# Nanobody substitutions against a Microbacterium YciI family protein

The target is a YciI family protein from Microbacterium: MRVALQYKPGTVPAERAAENVERLWAWLDQLRDRPEHVMTIALGDHRRIGRATVDSTPPGDFGFTVVDVDDIEGAVALTQGWPEFEWGGAVDVRPEVTP

The starting binder is a nanobody, numbered sequentially along its chain: QVQLQESGGGLVQAGGSLRLSCKASGITGRFWITTWYRQAPGKERELVALIYFYGETNTVDSVKGRFTISRDNVQNTVYLEMNNLKPEDTAVYYCNAGRRPDGGDYWGQGTQVTVSS

Predicted complex (target, then binder):
């Protein structure tokens, strides 16, 4: 089954930001080497298209990974060691809705 | 290869404003932090402000409210807008791009900012 891991940033002190990004990259590289890995996309600045007036507040996610696993718990296990947990970040684990 | 070029430094009177630019060129990774540092004579290099690849910013307390970091993705340029400049802001300002797993940090050569009283 395909599952999306959606990465939510924490609040990283400015002086720790470079180290945090290096650890995030290292974690993502290890995930990319796994047989369950399908794709990873890092997301840049957003451009919102819509009718309503909206805040310029970022959407929260800075990237996602799609994995192919036997069950949702297999996807949850792949989130272990994600560096931004210590900064209050999160990973949303969301299965694909199949026809 | 990534190269960084700072510009916009100069001599300004106290209370004045400057905008520094850090233009990136070469092979791009989208996953980095661009950081402005400064170094005054006889002092250690200090972080001033940073911007993440996804647009979030962070600015140190000593310049908060006076300095603003921003990015133009069309021009591949990161700006440091400096307002209400003080003599203690006198330093060489460097930009740094922390990068993807293929290499280390990239540094510009620096731009001098001098604030006269």
């Amino acid at each position: 089954m395909r599952v999306a891991l959606q990465y939510k940033p924490g609040t990283v002190p400015a002086e720790r930001a470079a180290e945090n990004v290096e650890r995030l990259w290292a974690w993502l590289d290890q995930l990319r080497d796994r047989p369950e890995h399908v794709m990873t996309i890092a997301l840049g600045d957003h451009r919102r298209i819509g009718r309503a007036t909206v805040d310029s507040t970022p959407p929260g996610d800075f990237g996602f990974t799609v994995v192919d696993v036997d069950d949702i718990e297999g996807a949850v296990a792949l989130t272990q060691g994600w560096p931004e947990f210590e900064w209050g970040g999160a990973v949303d684990v969301r299965p694909e809705v199949t026809p | 290869q990534v190269q960084l070029q700072e510009s916009g430094g100069g001599l300004v009177q106290a209370g004045g404003s400057l905008r520094l630019s850090c233009k990136a060129s070469g092979i791009t990774g989208r996953f980095w932090i661009t950081t402005w540092y400064r170094q005054a004579p006889g002092k250690e290099r200090e972080l001033v402000a940073l911007i993440y690849f996804y647009g979030e910013t962070n600015t140190v307390d000593s310049v908060k409210g006076r300095f603003t970091i921003s990015r133009d993705n069309v021009q591949n340029t990161v700006y440091l807008e400096m307002n209400n400049l003080k003599p203690e802001d006198t330093a060489v300002y460097y930009c740094n791009a922390g990068r993807r797993p293929d290499g280390g940090d990239y540094w510009g050569q620096g731009t001098q900012v001098t604030v006269s009283s």

All structures and binding outcomes here are predicted from modeled complexes, not measured.

## Design 1

Should p.Phe53Leu + p.Gly55Tyr + p.Arg99Tyr be considered a gain-of-binding variant? No, it is predicted to bind more weakly.

In the starting binder, CDR2's Phe53 packs against target Ala42, Leu43 and Phe62, while the Gly55 backbone hydrogen-bonds to target Asp45. Arg99 only grazes target Trp25. The variant has no reliable pose, perhaps because leucine covers less hydrophobic surface or tyrosine crowds the backbone bond. The starting binder remains the working design.

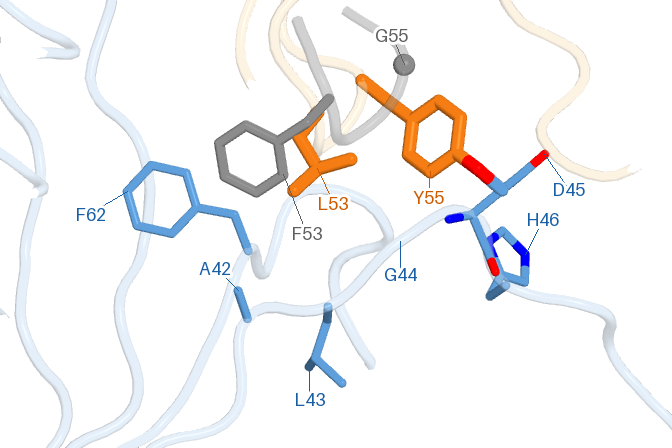
Substitutions p.Phe53Leu + p.Gly55Tyr near target Leu43, Asp45 and Phe62, with old side chains gray, new ones orange and target residues blue. Here and below, any dashes link polar atoms that lie close in one sampled model; a bond that most other predictions lack is treated as absent in the text.

## Design 2

True or false: p.Phe31Ile + p.Glu56Arg + p.Arg100Pro strengthens binding. False; predicted binding is essentially unchanged.

Binder Arg56 gains packing on target Pro9 and a hydrogen bond to the target's Gly10 backbone. Pro100 keeps arginine's contact with target Trp25 and adds Val21, while position 31 has no steady contact either way. The contacts do not explain the lack of gain, and the working design stays.

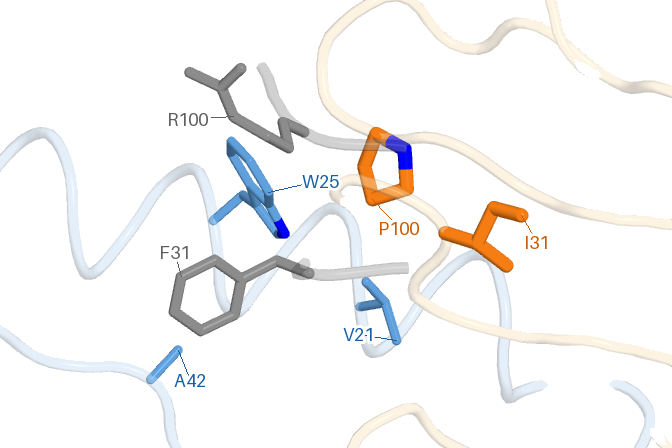
Substitutions p.Arg100Pro + p.Phe31Ile with target Val21, Trp25 and Ala42.

## Design 3

How does p.Tyr54Arg + p.Asn58Ser + p.Asp105Glu alter the interaction? The predicted interaction is diminished.

Binder Tyr54 rests against target Pro9 and Phe62, natural partners for an aromatic ring. Asn58 touches target Ala14, and Asp105 has no steady partner. The variant cannot be placed confidently and is dropped. A flexible, charged arginine may suit the ring's site poorly.

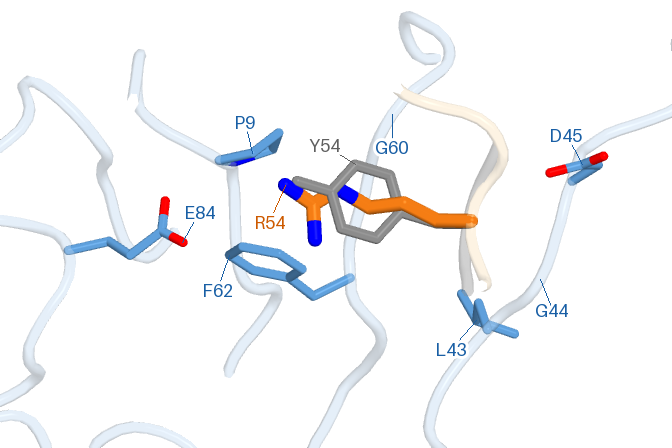
Substitution p.Tyr54Arg near target Pro9, Asp45 and Phe62.

## Design 4

Does the binder bind better with p.Phe31Leu + p.Tyr54Arg + p.Arg100Leu? No, the model predicts worse binding.

Binder Phe31 has no steady contact to lose, but Arg100 packs on target Trp25. Again no dependable pose emerges, and nothing is kept. Replacing Tyr54, the change shared with design 3, is the likeliest cause.

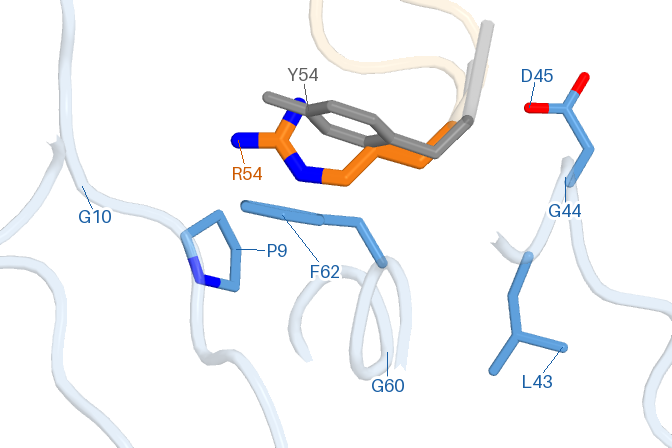
Substitution p.Tyr54Arg beside target Pro9, Gly10 and Phe62.

## Design 5

Should p.Tyr52Asp + p.Tyr54Phe + p.Gly55His count as a gain-of-binding variant? No, a loss is predicted.

Binder Tyr52 covers Ala17 and Val21 on a target helix, where aspartate would put charge against nonpolar side chains. Phe54 preserves a ring, but histidine adds bulk at the backbone bond to target Asp45. With no trustworthy pose, these effects cannot be separated. The working design stands.

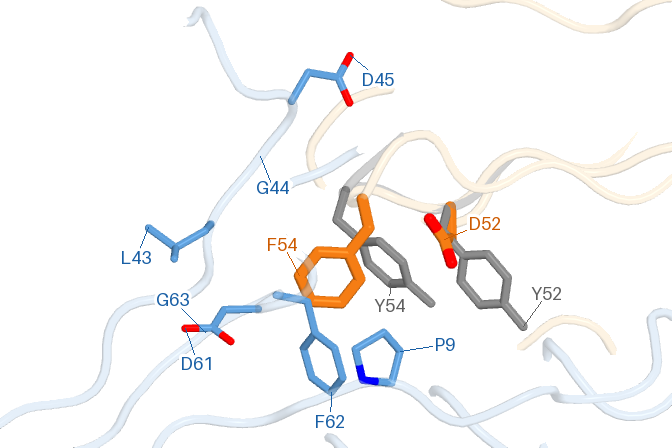
Substitutions p.Tyr54Phe + p.Tyr52Asp, laid onto the working design's pose, with target Pro9, Asp45 and Phe62.

## Design 6

True or false: p.Tyr52Pro + p.Tyr54Asp + p.Asn58Asp strengthens binding. False; predicted binding gets weaker.

The binder gives up the rings that meet target Ala17, Val21, Pro9 and Phe62, and adds charge beside target Ala14. Proline may also distort CDR2. The model settles on no pose, and the set is discarded.

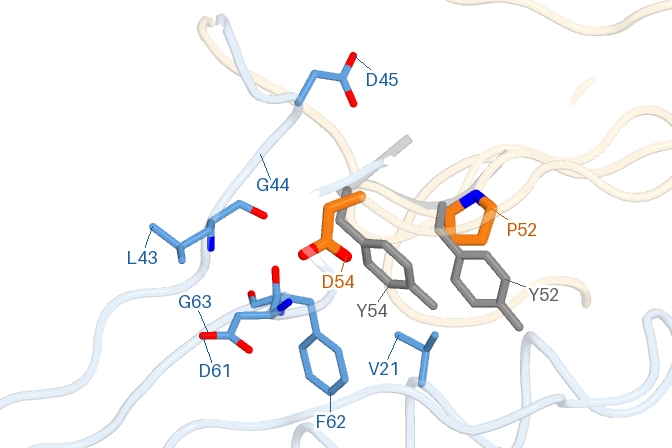
Substitutions p.Tyr54Asp + p.Tyr52Pro, laid onto the working design's pose, with target Val21, Asp45 and Phe62.

## Design 7

How does p.Tyr54Ser + p.Asn58Lys + p.Arg99Lys alter the interaction? The modeled interaction is weakened.

Binder position 99 keeps its charge at a marginal contact, while position 58 gains one beside target Ala14. Serine is probably too small to span target Pro9 and Phe62 as Tyr54 does. The pose is uncertain, and the working design is retained.

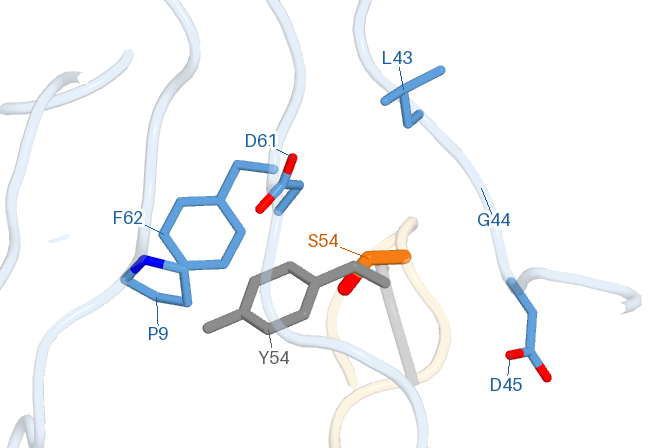
Substitution p.Tyr54Ser near target Pro9 and Phe62.

## Design 8

Does the binder bind better with p.Phe31Val + p.Leu50Val + p.Tyr52Ser? No, it is expected to bind worse.

Binder Leu50 and Tyr52 together cover target Ala14, Ala17 and Val21; Phe31 has no steady partner. Alanines offer little reach of their own, so shortening the binder's side chains plausibly leaves gaps. No reliable pose results, and the substitutions are dropped.

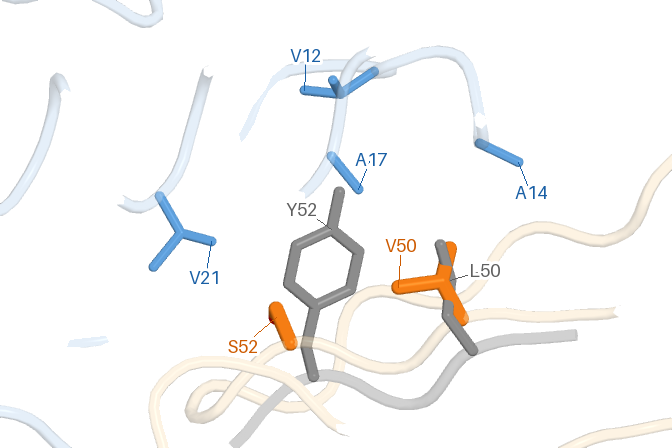
Substitutions p.Leu50Val + p.Tyr52Ser facing target Ala14, Ala17 and Val21.

## Design 9

Should p.Ile33Leu be considered a gain-of-binding variant? Yes, it is predicted to gain binding.

In CDR1, binder Ile33 packs against target Ala17 and Val21, whereas Leu33 meets Ala17 and Ala18. The two residues have the same size and similar hydrophobicity, so the gain probably reflects shape: leucine branches farther from the backbone and may fit this flat helix face better. This becomes the working design.

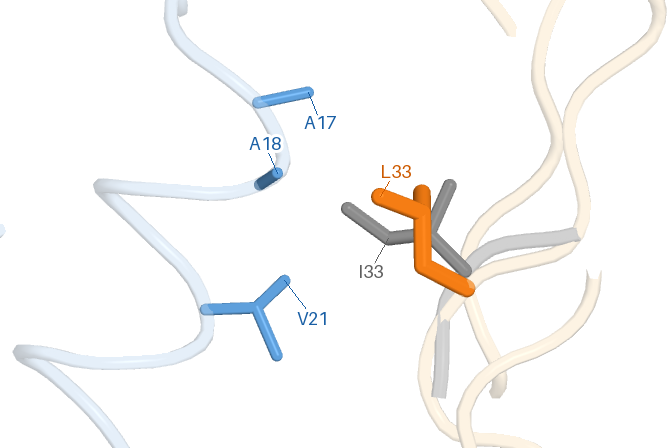
Substitution p.Ile33Leu against target Ala17, Ala18 and Val21.

## Design 10

True or false: p.Arg30Gly + p.Leu33Phe + p.Arg100Ile strengthens binding. False; predicted binding is much weaker.

Binder Arg30 only brushes target Gly44. Arg100 packs on target Trp25 but lies near the like-charged target Arg32. Any relief from removing that charge is not apparent, as the variant has no credible pose. Phenylalanine may be too bulky for Leu33's place against the target alanines. Design 9 stays.

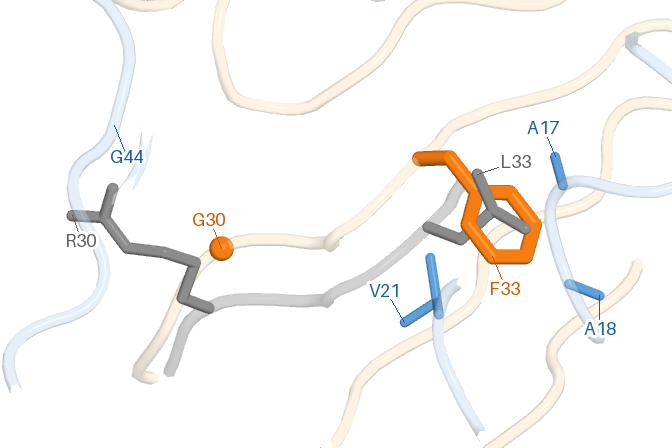
Substitutions p.Leu33Phe + p.Arg30Gly with target Ala17, Ala18, Val21 and Gly44.

## Design 11

How does p.Tyr54Ile alter the interaction? The predicted interaction is greatly diminished.

This substitution alone leaves the binder without a dependable pose and is rejected. Hydrophobicity is apparently not enough: target Pro9 and Phe62 seem to need the reach and flat face of a ring.

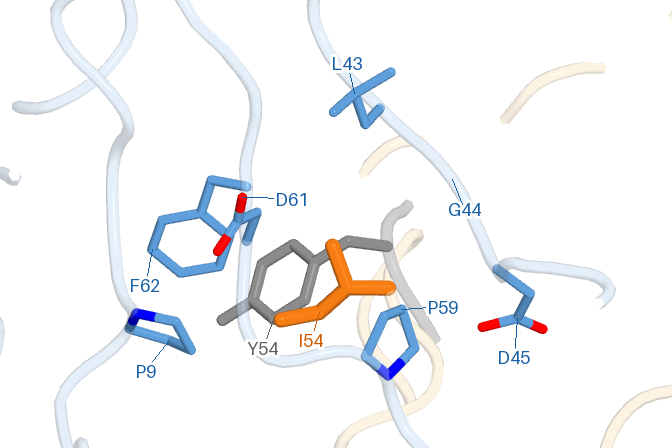
Substitution p.Tyr54Ile near target Pro9 and Phe62.

## Design 12

Does the binder bind better with p.Tyr54Thr? No, predicted binding is worse.

Binder Thr54 still touches target Phe62 but loses Pro9, consistent with a side chain too short to bridge them. The contacts do not show why threonine costs less than isoleucine. Design 9 remains the working design.

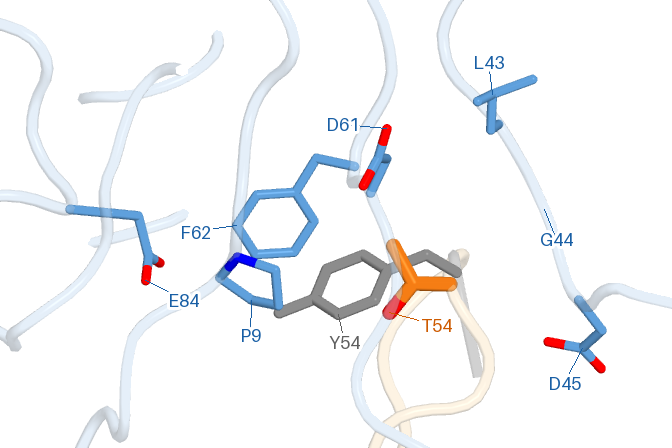
Substitution p.Tyr54Thr with target Pro9 and Phe62.

## Design 13

Should p.Glu56Leu + p.Asn58Asp + p.Gly98Leu count as a gain-of-binding variant? Yes, a gain is predicted.

In CDR3, binder Leu98 packs on target Ala18 and Val21, where glycine made no steady contact. Other contacts thin out. Leu56 loses glutamate's faint touch on target Pro9 and Gly10. Asp58 only skims target Val12 and Ala14, losing asparagine's hydrogen bond to the Val12 backbone. Binder Leu50 and Pro101 also leave target Ala17 and Glu22, respectively.

The new hydrophobic packing plausibly outweighs these losses, though Leu98 is not tested alone. All three substitutions enter the working design.

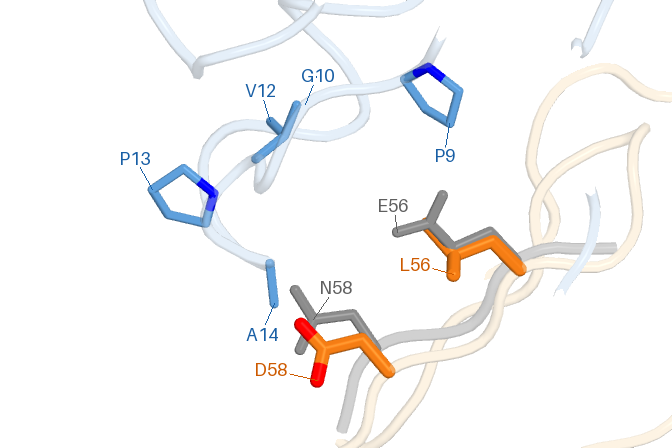
Substitutions p.Asn58Asp + p.Glu56Leu near target Pro9, Gly10, Val12 and Ala14.

## Design 14

True or false: p.Arg30Gly + p.Phe31Leu + p.Arg100Tyr strengthens binding. True, predicted binding improves.

In the working design, binder Arg100 packs on target Trp25 and forms a salt bridge with target Asp29, but sits close to target Arg32. Tyr100 packs on Trp25 and Asp29 and hydrogen-bonds to both Asp29 and Arg32. Its neutral hydroxyl can donate and accept, which suits this mixed-charge patch. Binder Leu98 also gains contact with target Trp25.

Binder positions 30 and 31 have no steady contacts before or after, so tyrosine is the probable, though unisolated, contributor. All three are carried forward.

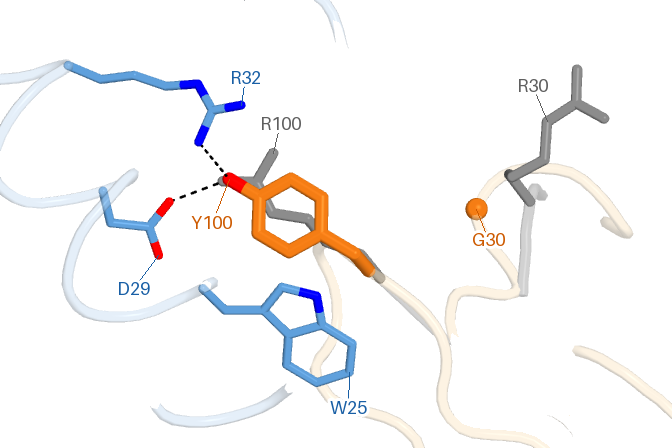
Substitutions p.Arg100Tyr + p.Arg30Gly with target Trp25, Asp29 and Arg32.

## Design 15

How does p.Tyr54Met + p.Gly55Ser + p.Tyr100His alter the interaction? The modeled interaction is sharply reduced.

Methionine removes the binder's ring at target Pro9 and Phe62, serine may disturb the backbone bond to target Asp45, and the shorter histidine may not reach target Asp29 and Arg32. No convincing pose remains to distinguish these explanations. Design 14 stays.

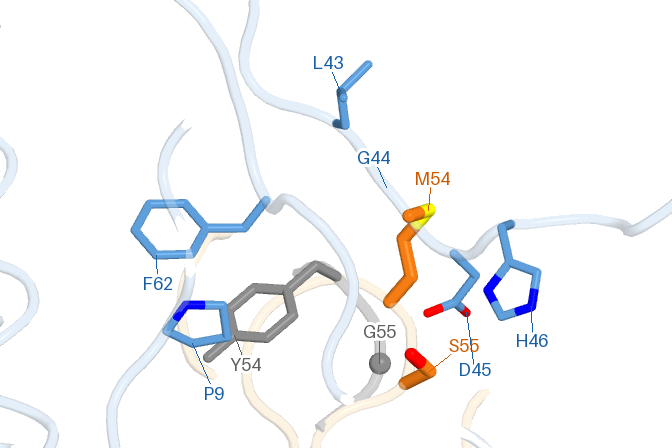
Substitutions p.Tyr54Met + p.Gly55Ser, laid onto the working design's pose, with target Pro9, Asp45 and Phe62.

## Design 16

Does the binder bind better with p.Tyr54Phe + p.Gly55Val + p.Leu98Ile? No, it is predicted to bind far worse.

Two changes look conservative, although binder Ile98 might fit target Ala18 and Trp25 differently. Valine, however, poorly tolerates backbone shapes open to glycine and could disrupt the bond to target Asp45. The pose is unresolved and nothing is kept. Phe54 appears only alongside Gly55 replacements, so its own effect is unknown.

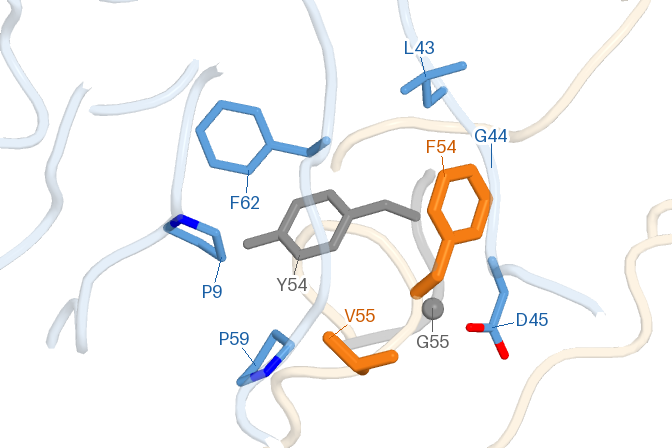
Substitutions p.Tyr54Phe + p.Gly55Val near target Pro9, Asp45 and Phe62.

## What the predictions favor

Design 14 is the best overall, with a confidently modeled interface and far better predicted binding than the start. It carries p.Arg30Gly + p.Phe31Leu + p.Ile33Leu + p.Glu56Leu + p.Asn58Asp + p.Gly98Leu + p.Arg100Tyr.

Its sequence is: QVQLQESGGGLVQAGGSLRLSCKASGITGGLWLTTWYRQAPGKERELVALIYFYGLTDTVDSVKGRFTISRDNVQNTVYLEMNNLKPEDTAVYYCNALRYPDGGDYWGQGTQVTVSS

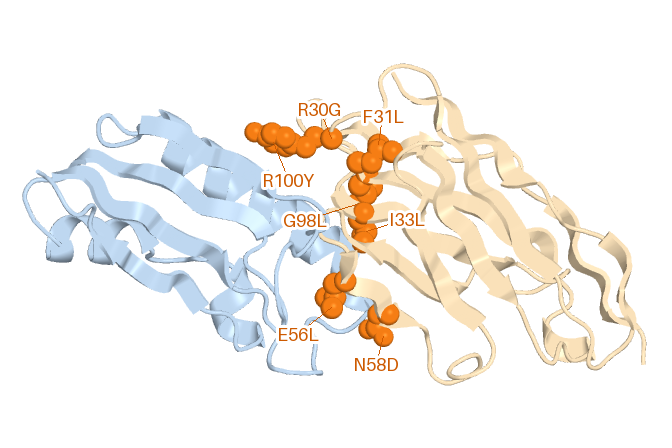
The final complex, with the target pale blue, the binder pale orange and side chains that differ from the start as orange spheres.

Along the target's helical face, from Ala14 to Leu28, the predictions favor close hydrophobic packing. Binder Leu33 and Leu98 supply it, together with Leu47, Leu50, Tyr52 and Trp32, which also reaches target Ala42. Beside target Trp25, Asp29 and Arg32, they favor a ring with a neutral hydrogen-bonding tip, as in binder Tyr100.

Near the target's strands, they favor aromatic binder residues: Phe53 against Ala42, Leu43 and Phe62, and Tyr54 across Pro9 and Phe62. Target Asp45 provides a polar anchor, held by the binder's Gly55 backbone, an Arg71 salt bridge and an Asn73 hydrogen bond.

The clearest thing to avoid is replacing binder Tyr54 with a nonaromatic residue. The predictions also discourage adding a side chain at Gly55, shrinking Tyr52 or Phe53, and enlarging Leu33, although that evidence comes only from combined substitutions.